# Side-chain chemistry at the surface of a MarR family regulator

A surface that mixes positive charges, hydroxyl groups and exposed hydrocarbon poses a problem of matching: a binder must cover the nonpolar parts without stranding polar groups away from water. The target here is a DNA-binding MarR family transcriptional regulator from Desmospora, possibly a single domain of it. All structures and outcomes below come from prediction, and none from experiment.

Target sequence: MLSNTKPNPYIEKMDHISTEMIRLLNKRNEEELPFKPTSAKFILLHTLFKKGRCMVNDLSTKTNLTSGATTLALNRLEKDGIVQRTRDSHDRRVVWVELSEHGSALVQQLLLRRQQAWEKMLQALSEQEQEIFIQLMEKIHDEMKRSNDSASFLD

Starting binder, a 92-residue helical miniprotein: MIEELKELIKKLKQEIKAAEDNPMMQAMLEDQLEDVEDELEDAEESGDDDDATARFLNSPEGRQYLQQMEDNPGELNFAEFFQAHFGIPVSQ

Here is the predicted structure of the unmutated complex.
């Protein structure tokens, strides 16, 4: 295994490790939260919590969800009283969406639990290892950003 | 539309069973299954005519959404699934 021209041998290991980490995180969450949103719903809720009130038309762009996933998730979240939609007083084509008071409390609870999970996982690493981990993640993220910009240039 | 959702649920359950040796794929498919089950529940509770979910799913855009999930189970949701489970809390 001396050549770098072969397929990267760590991809299967990365897939296995991330799969096991997700399974362990889900097992813990099953016992503790009465509300467990799917990925699309979580991403919408997180976006609304972070940015505040958003136009419905902008949410697909801000979340990178498809228009369909956004529409369906918002419908369910509104039915459950977690978000509320209001039509703009000056332009009736504009619909605003924001977290309800109940929804804001639920999202805060969800985000606290995810922060606690990350803190626990990082405790497995020394301080020096945490610095290296973050540096490596940032390096990968920067390359992904650069590749997306280059692909746009070539089109 | 309700029958299309029921067929999609049946397919997703079959795909989950077929993916028993791939826990990542199972988790992604289970996430999609839960969303589609919510969509079916919403469409059934309101009837077809006045429900926003039923109206969207009967539209051309809604049919495309359903077709993409049937054609590519799990793959449409990977980036969202990963971000939702491994996303780091944001700082202001």

Substitutions are always in the binder. Each mutant is made from, and compared with, the best design so far, called the parent sequence.

## Helix 5 and the acidic face of helix 2

The first mutant changes Phe78 to Ala and Glu80 to Gln, both in helix 5. The predicted effect is positive, and it becomes the parent sequence. Position 78 has no lasting target contact either way, while Gln80 lies against target Ile43 and Leu65 as Glu80 did. A neutral amide may suit these hydrophobic neighbours better than a charge, though neither substitution is isolated.

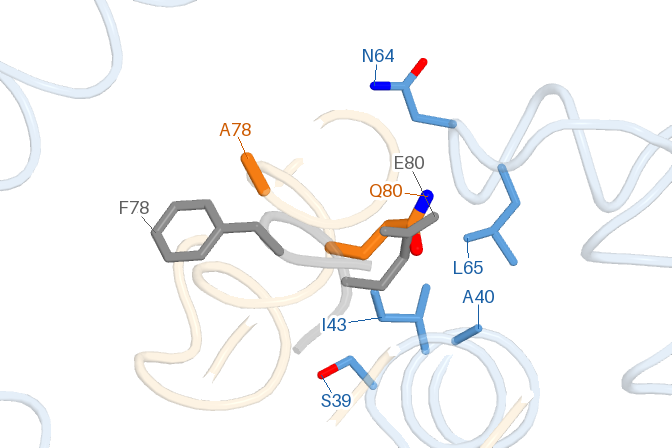
Glu80 to Gln and Phe78 to Ala near target Ser39, Ile43 and Leu65, with old side chains gray, new ones orange and target residues blue. In every panel, a dashed line is a polar contact in that particular model; the description keeps to bonds found in a majority of the models.

In helix 2, Asp42 to Glu with Glu45 to Asp sends computed binding down. Both originals form salt bridges to target Lys79. Glu42 keeps only the bridge to target Arg76, and the shorter Asp45 hardly reaches Lys79. Charge is conserved, so reach and geometry probably matter.

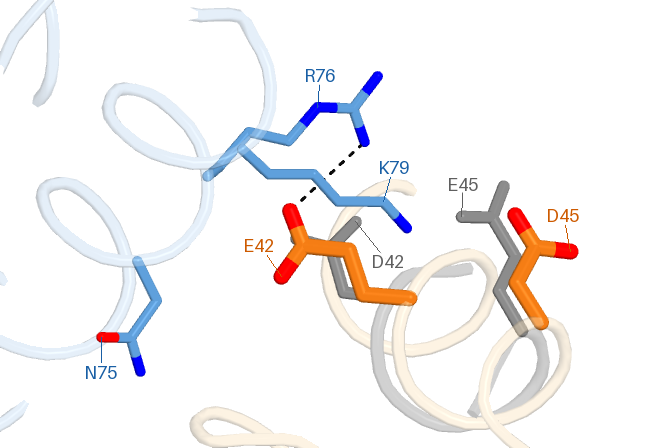
Asp42 to Glu and Glu45 to Asp beside target Arg76 and Lys79.

## Around target Leu72, Ser39 and Ile22

With Phe56 to Tyr in helix 3 and His85 to Asn in helix 5, computed binding goes up, and both are kept. The ring at 56 still covers target Gly68, Thr71 and Leu72. Position 85 trades contact with target Ile22 for a hydrogen bond to target Ser39, and binder Glu75 gains contacts with target Leu65 and Thr66. The new polar pairings may contribute.

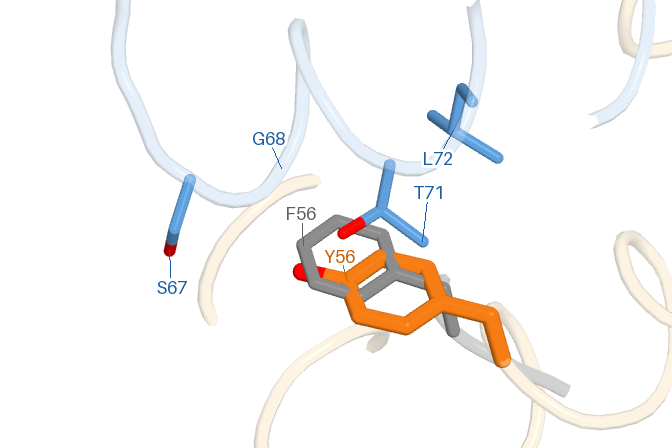
Phe56 to Tyr beside target Gly68, Thr71 and Leu72.

Combining Asp35 to Thr and Asp38 to Trp in helix 2 with Gly87 to Gln in the tail has a strongly negative predicted effect. No reliable complex emerges, so new contacts cannot be read. Previously both aspartates paired with target Lys41, Asp38 also with target Arg76, and the Gly87 backbone hydrogen-bonded to target Arg114. Removing the acids is a plausible cause, as is losing glycine's flexibility.

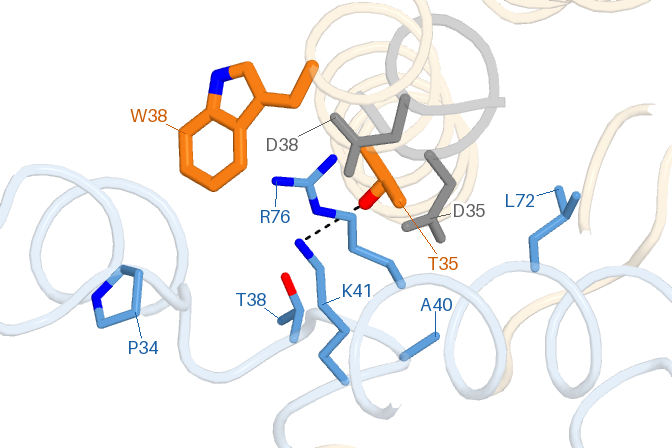
Asp35 to Thr and Asp38 to Trp near target Thr38, Lys41 and Arg76.

For Met28 to Ile in helix 2 and Met69 to Arg in helix 4, the predicted effect is positive, giving a new parent sequence. Neither methionine holds the target, nor does Ile28, and Arg69 only grazes target Leu72. Binder Gln80 and Gln83 gain contact with target Ser39 and Ile43 respectively, while binder Asp31 and Glu75 lose some contacts. The benefit may be indirect.

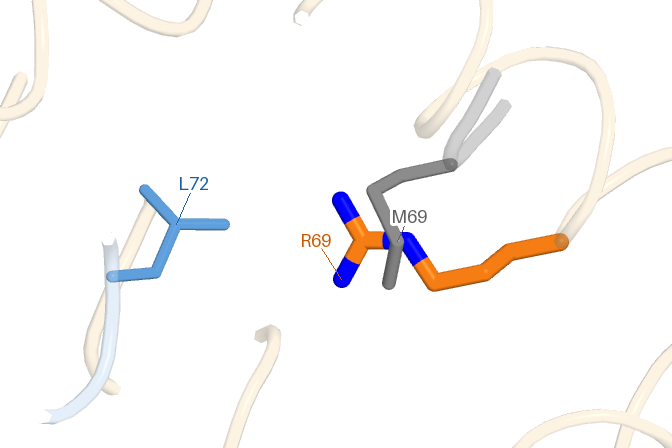
Met69 to Arg near target Leu72.

The next mutant carries Ala19 to Ser in helix 1, Ala27 to Leu in helix 2 and Pro89 to Asn in the tail. Computed binding rises, and all three are carried forward. None of the old residues engages the target steadily. Ser19 stays apart and Asn89 brushes target His141, but Leu27 reaches target Ile22, and binder Gln80 now hydrogen-bonds to target Ser39. Added hydrophobic burial is a reasonable, unproven explanation.

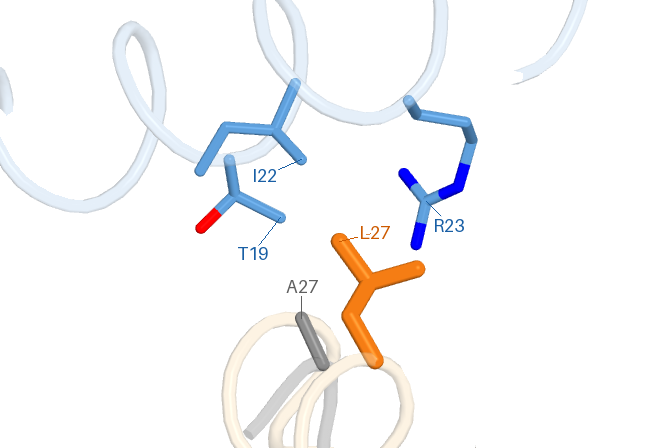
Ala27 to Leu beside target Thr19, Ile22 and Arg23.

## The end of helix 5, the tail and outlying positions

Ala52 to Leu in helix 3, together with Ala84 to Arg in helix 5, drives computed binding sharply down. Position 52 remains peripheral. Ala84 sits against target Ser39 and Ile43, its backbone hydrogen-bonded to target Arg114. Arg84 instead bonds to the backbone of target Pro37 and meets target Phe42, losing Ile43 and Arg114. The space may be too tight for a long side chain.

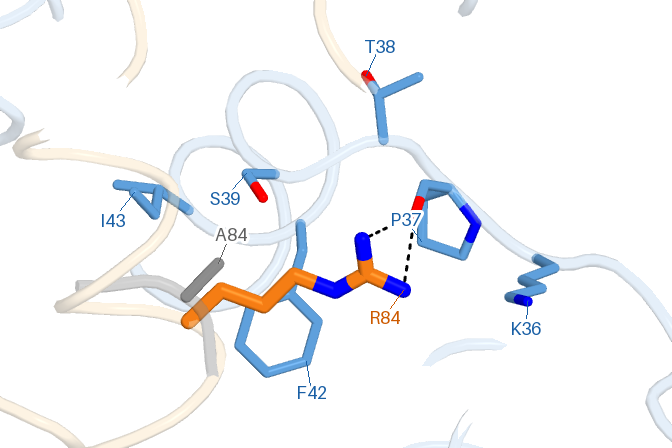
Ala84 to Arg among target Pro37, Ser39, Phe42 and Ile43.

Changing Phe82 to Met in helix 5 and Asn89 to Gln leaves computed binding about level, so the parent sequence stands. Position 82 is off the interface, and either amide at 89 merely skims target His141.

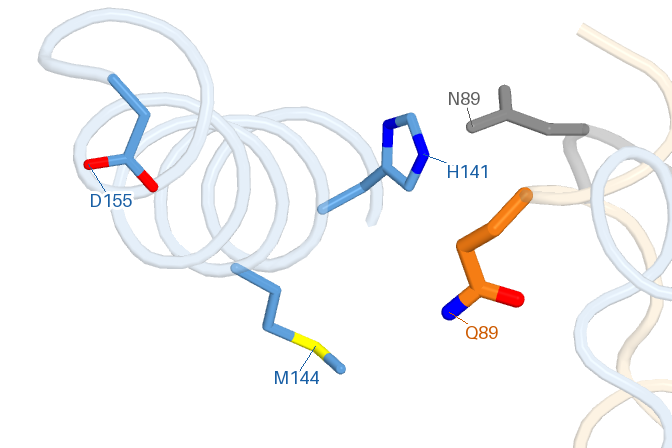
Asn89 to Gln near target His141 and Met144.

The predicted effect of Phe82 to Leu with Ser91 to Asn is neutral, and neither is kept. Position 82 again makes no contact. Unlike serine, Asn91 hydrogen-bonds to target Asn64, but such a bond from the tail may do little more than replace one to water.

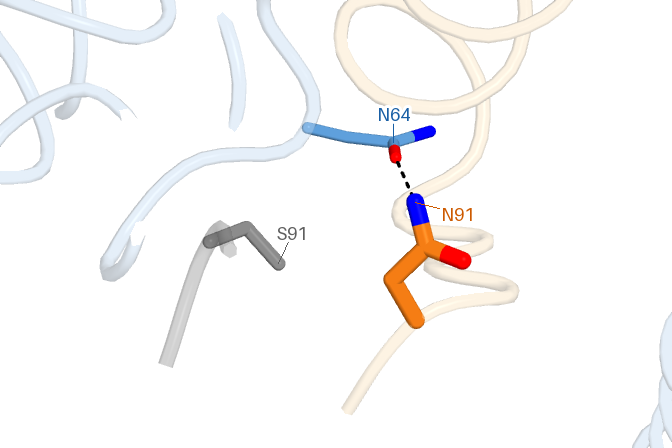
Ser91 to Asn near target Asn64, with the old binder superimposed on the new pose.

Computed binding falls for Asn22 to Arg in the loop before helix 2, Thr53 to Asp in helix 3 and Tyr65 to Phe in helix 4. Arg22 newly grazes target Asp15, and Phe65 retains the ring's contacts with target Gly68, Ala69 and Leu72. Asp53 adds a hydrogen bond to target Asn75 but puts a charge against Leu72, where threonine lay. That mismatch could outweigh the added contacts.

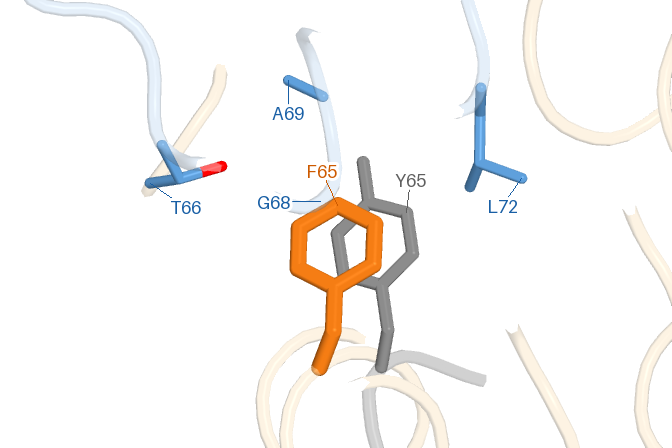
Tyr65 to Phe beside target Gly68, Ala69 and Leu72.

Gln83 to Asn in helix 5, paired with Asn89 to Gln, has no appreciable predicted effect and is not adopted. The shorter amide still meets target Ile43, and losing the faint contact between position 89 and target His141 seems immaterial.

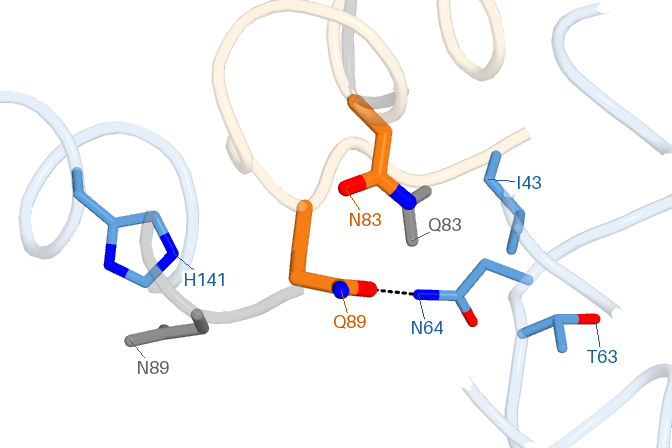
Gln83 to Asn and Asn89 to Gln with target Ile43 and His141, the old binder superimposed on the new pose.

With Glu45 to Met and Ser91 to Met, computed binding holds steady and the parent sequence remains. Neither methionine engages the target, so the salt bridge from Glu45 to target Lys79 appears dispensable. This points tentatively to position 42 in the earlier exchange of acids.

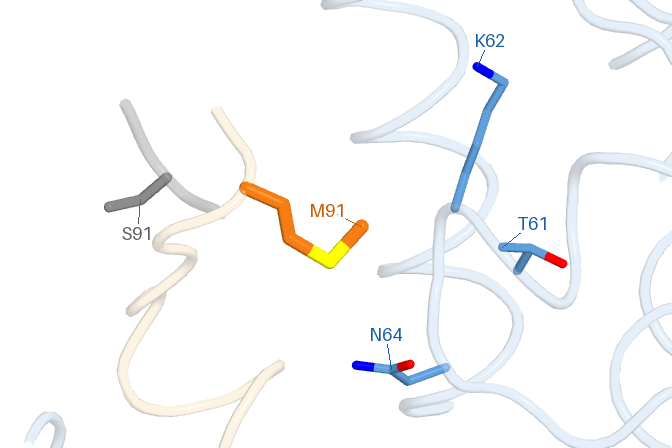
Ser91 to Met near target Thr61, Lys62 and Asn64, with the old binder superimposed on the new pose.

## Hydrophobic patches and the region around target Thr38

Leu27 to Asn with Tyr56 to Phe lowers computed binding greatly, leaving no dependable pose. In the parent sequence, Leu27 contacts target Ile22 and Tyr56 covers target Gly68, Thr71 and Leu72. Since earlier designs accommodate Phe56, suspicion falls on asparagine, a poor helix former and a polar neighbour for Ile22, although it is not tested alone.

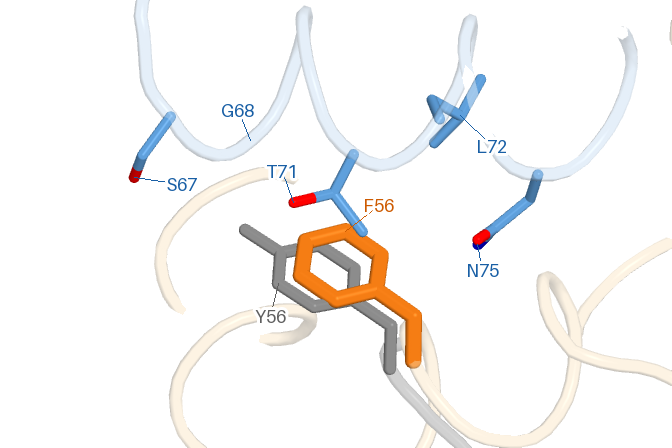
Tyr56 to Phe beside target Gly68, Thr71 and Leu72.

The predicted effect of Glu34 to Asp in helix 2 and Gln80 to Val is negligible, and both are set aside. Asp34 draws back from target Thr38. Val80 gives up the hydrogen bond to target Ser39 but rests against Ser39, Ala40 and Leu65, so nonpolar contact may compensate.

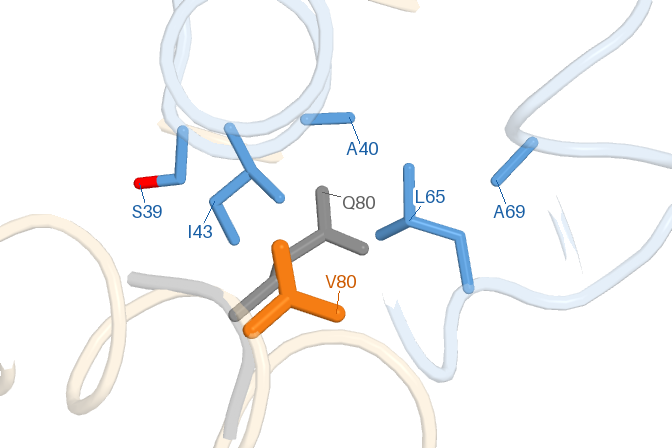
Gln80 to Val among target Ser39, Ala40 and Leu65.

For Pro23 to Ala and Asp35 to Phe, both in helix 2, the predicted effect is strongly negative. Ala23 loosens the contact with target Thr19. Phe35 touches target Thr38, Ala40, Lys41, Leu72 and Ala73, yet forfeits the hydrogen bond to Thr38 and the salt bridge to Lys41. Broader contact apparently cannot replace polar pairing here, though losing the proline may also count.

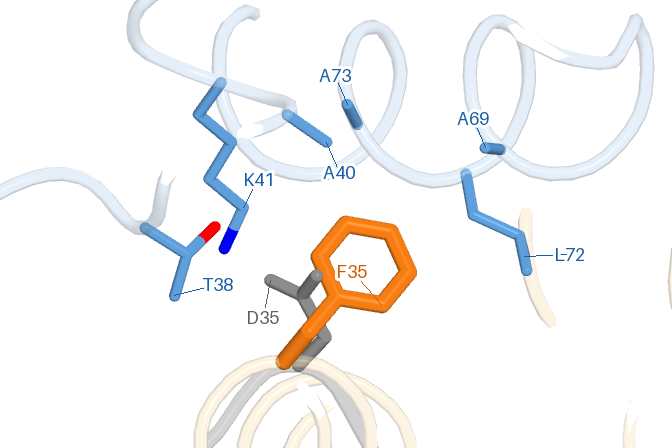
Asp35 to Phe among target Thr38, Ala40, Lys41 and Leu72.

When Ala84 to Pro accompanies Phe86 to Leu in helix 5, computed binding drops steeply. The binder shifts and both positions leave the target, ending the Ala84 backbone bond to target Arg114 and the Phe86 contacts with target Ser18, Ile22 and Trp118. Proline may distort the helix, and leucine may fill the aromatic ring's space poorly.

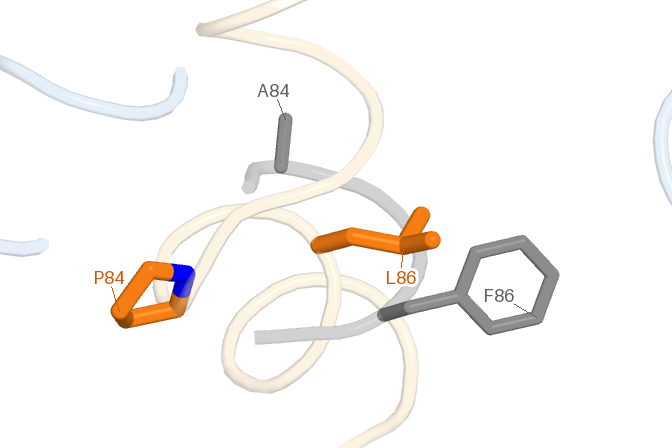
Ala84 to Pro and Phe86 to Leu, with the old binder superimposed on the new pose and no target residue near enough to draw.

Tyr65 to Phe with Asn89 to Asp leaves computed binding essentially unchanged and is not retained. The ring still covers target Gly68, Ala69 and Leu72, and position 89 stays marginal at target His141. The hydroxyl seems unnecessary, implicating positions 22 or 53 in the earlier mutant containing Phe65.

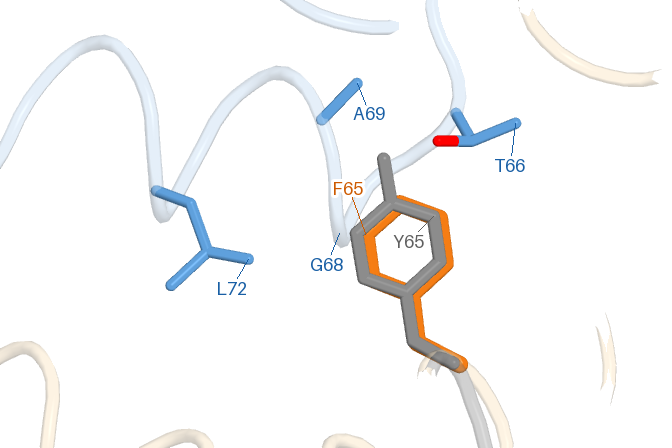
Tyr65 to Phe against target Gly68, Ala69 and Leu72.

## The complete interface

The best design is the parent sequence established by the Ser19, Leu27 and Asn89 mutant, which also inherits Ile28, Tyr56, Arg69, Ala78, Gln80 and Asn85. Its predicted binding is far better than that of the start, and its interface is modelled with confidence.

Final sequence: MIEELKELIKKLKQEIKASEDNPMMQLILEDQLEDVEDELEDAEESGDDDDATARYLNSPEGRQYLQQREDNPGELNAAQFFQANFGINVSQ

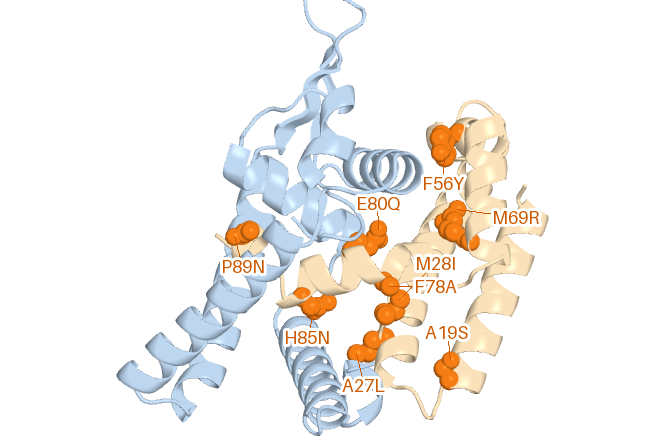
The final complex, with the target pale blue, the binder pale orange and side chains that differ from the start as orange spheres.

Because substitutions come in groups, preferences at single positions are inferences. The predictions favor aspartates at binder positions 35, 38 and 42, facing target Lys41, Arg76 and Lys79, with binder Asp31 and Asp35 hydrogen-bonding to target Ser39 and Thr38. They favor aromatic rings at 56 and 65 over target Gly68 and Leu72, leucine at 27 against target Ile22, and phenylalanine at 86 between target Ile22 and Trp118. Helix 5 does best with a small alanine at 84 and an uncharged glutamine or valine at 80. Positions 45, 82, 89 and 91 appear tolerant.

The predictions argue against replacing the central aspartates, even with residues that touch more surface, against arginine or proline at 84, and, more tentatively, against asparagine at 27 or an acid at 53, where each would face a hydrophobic target side chain.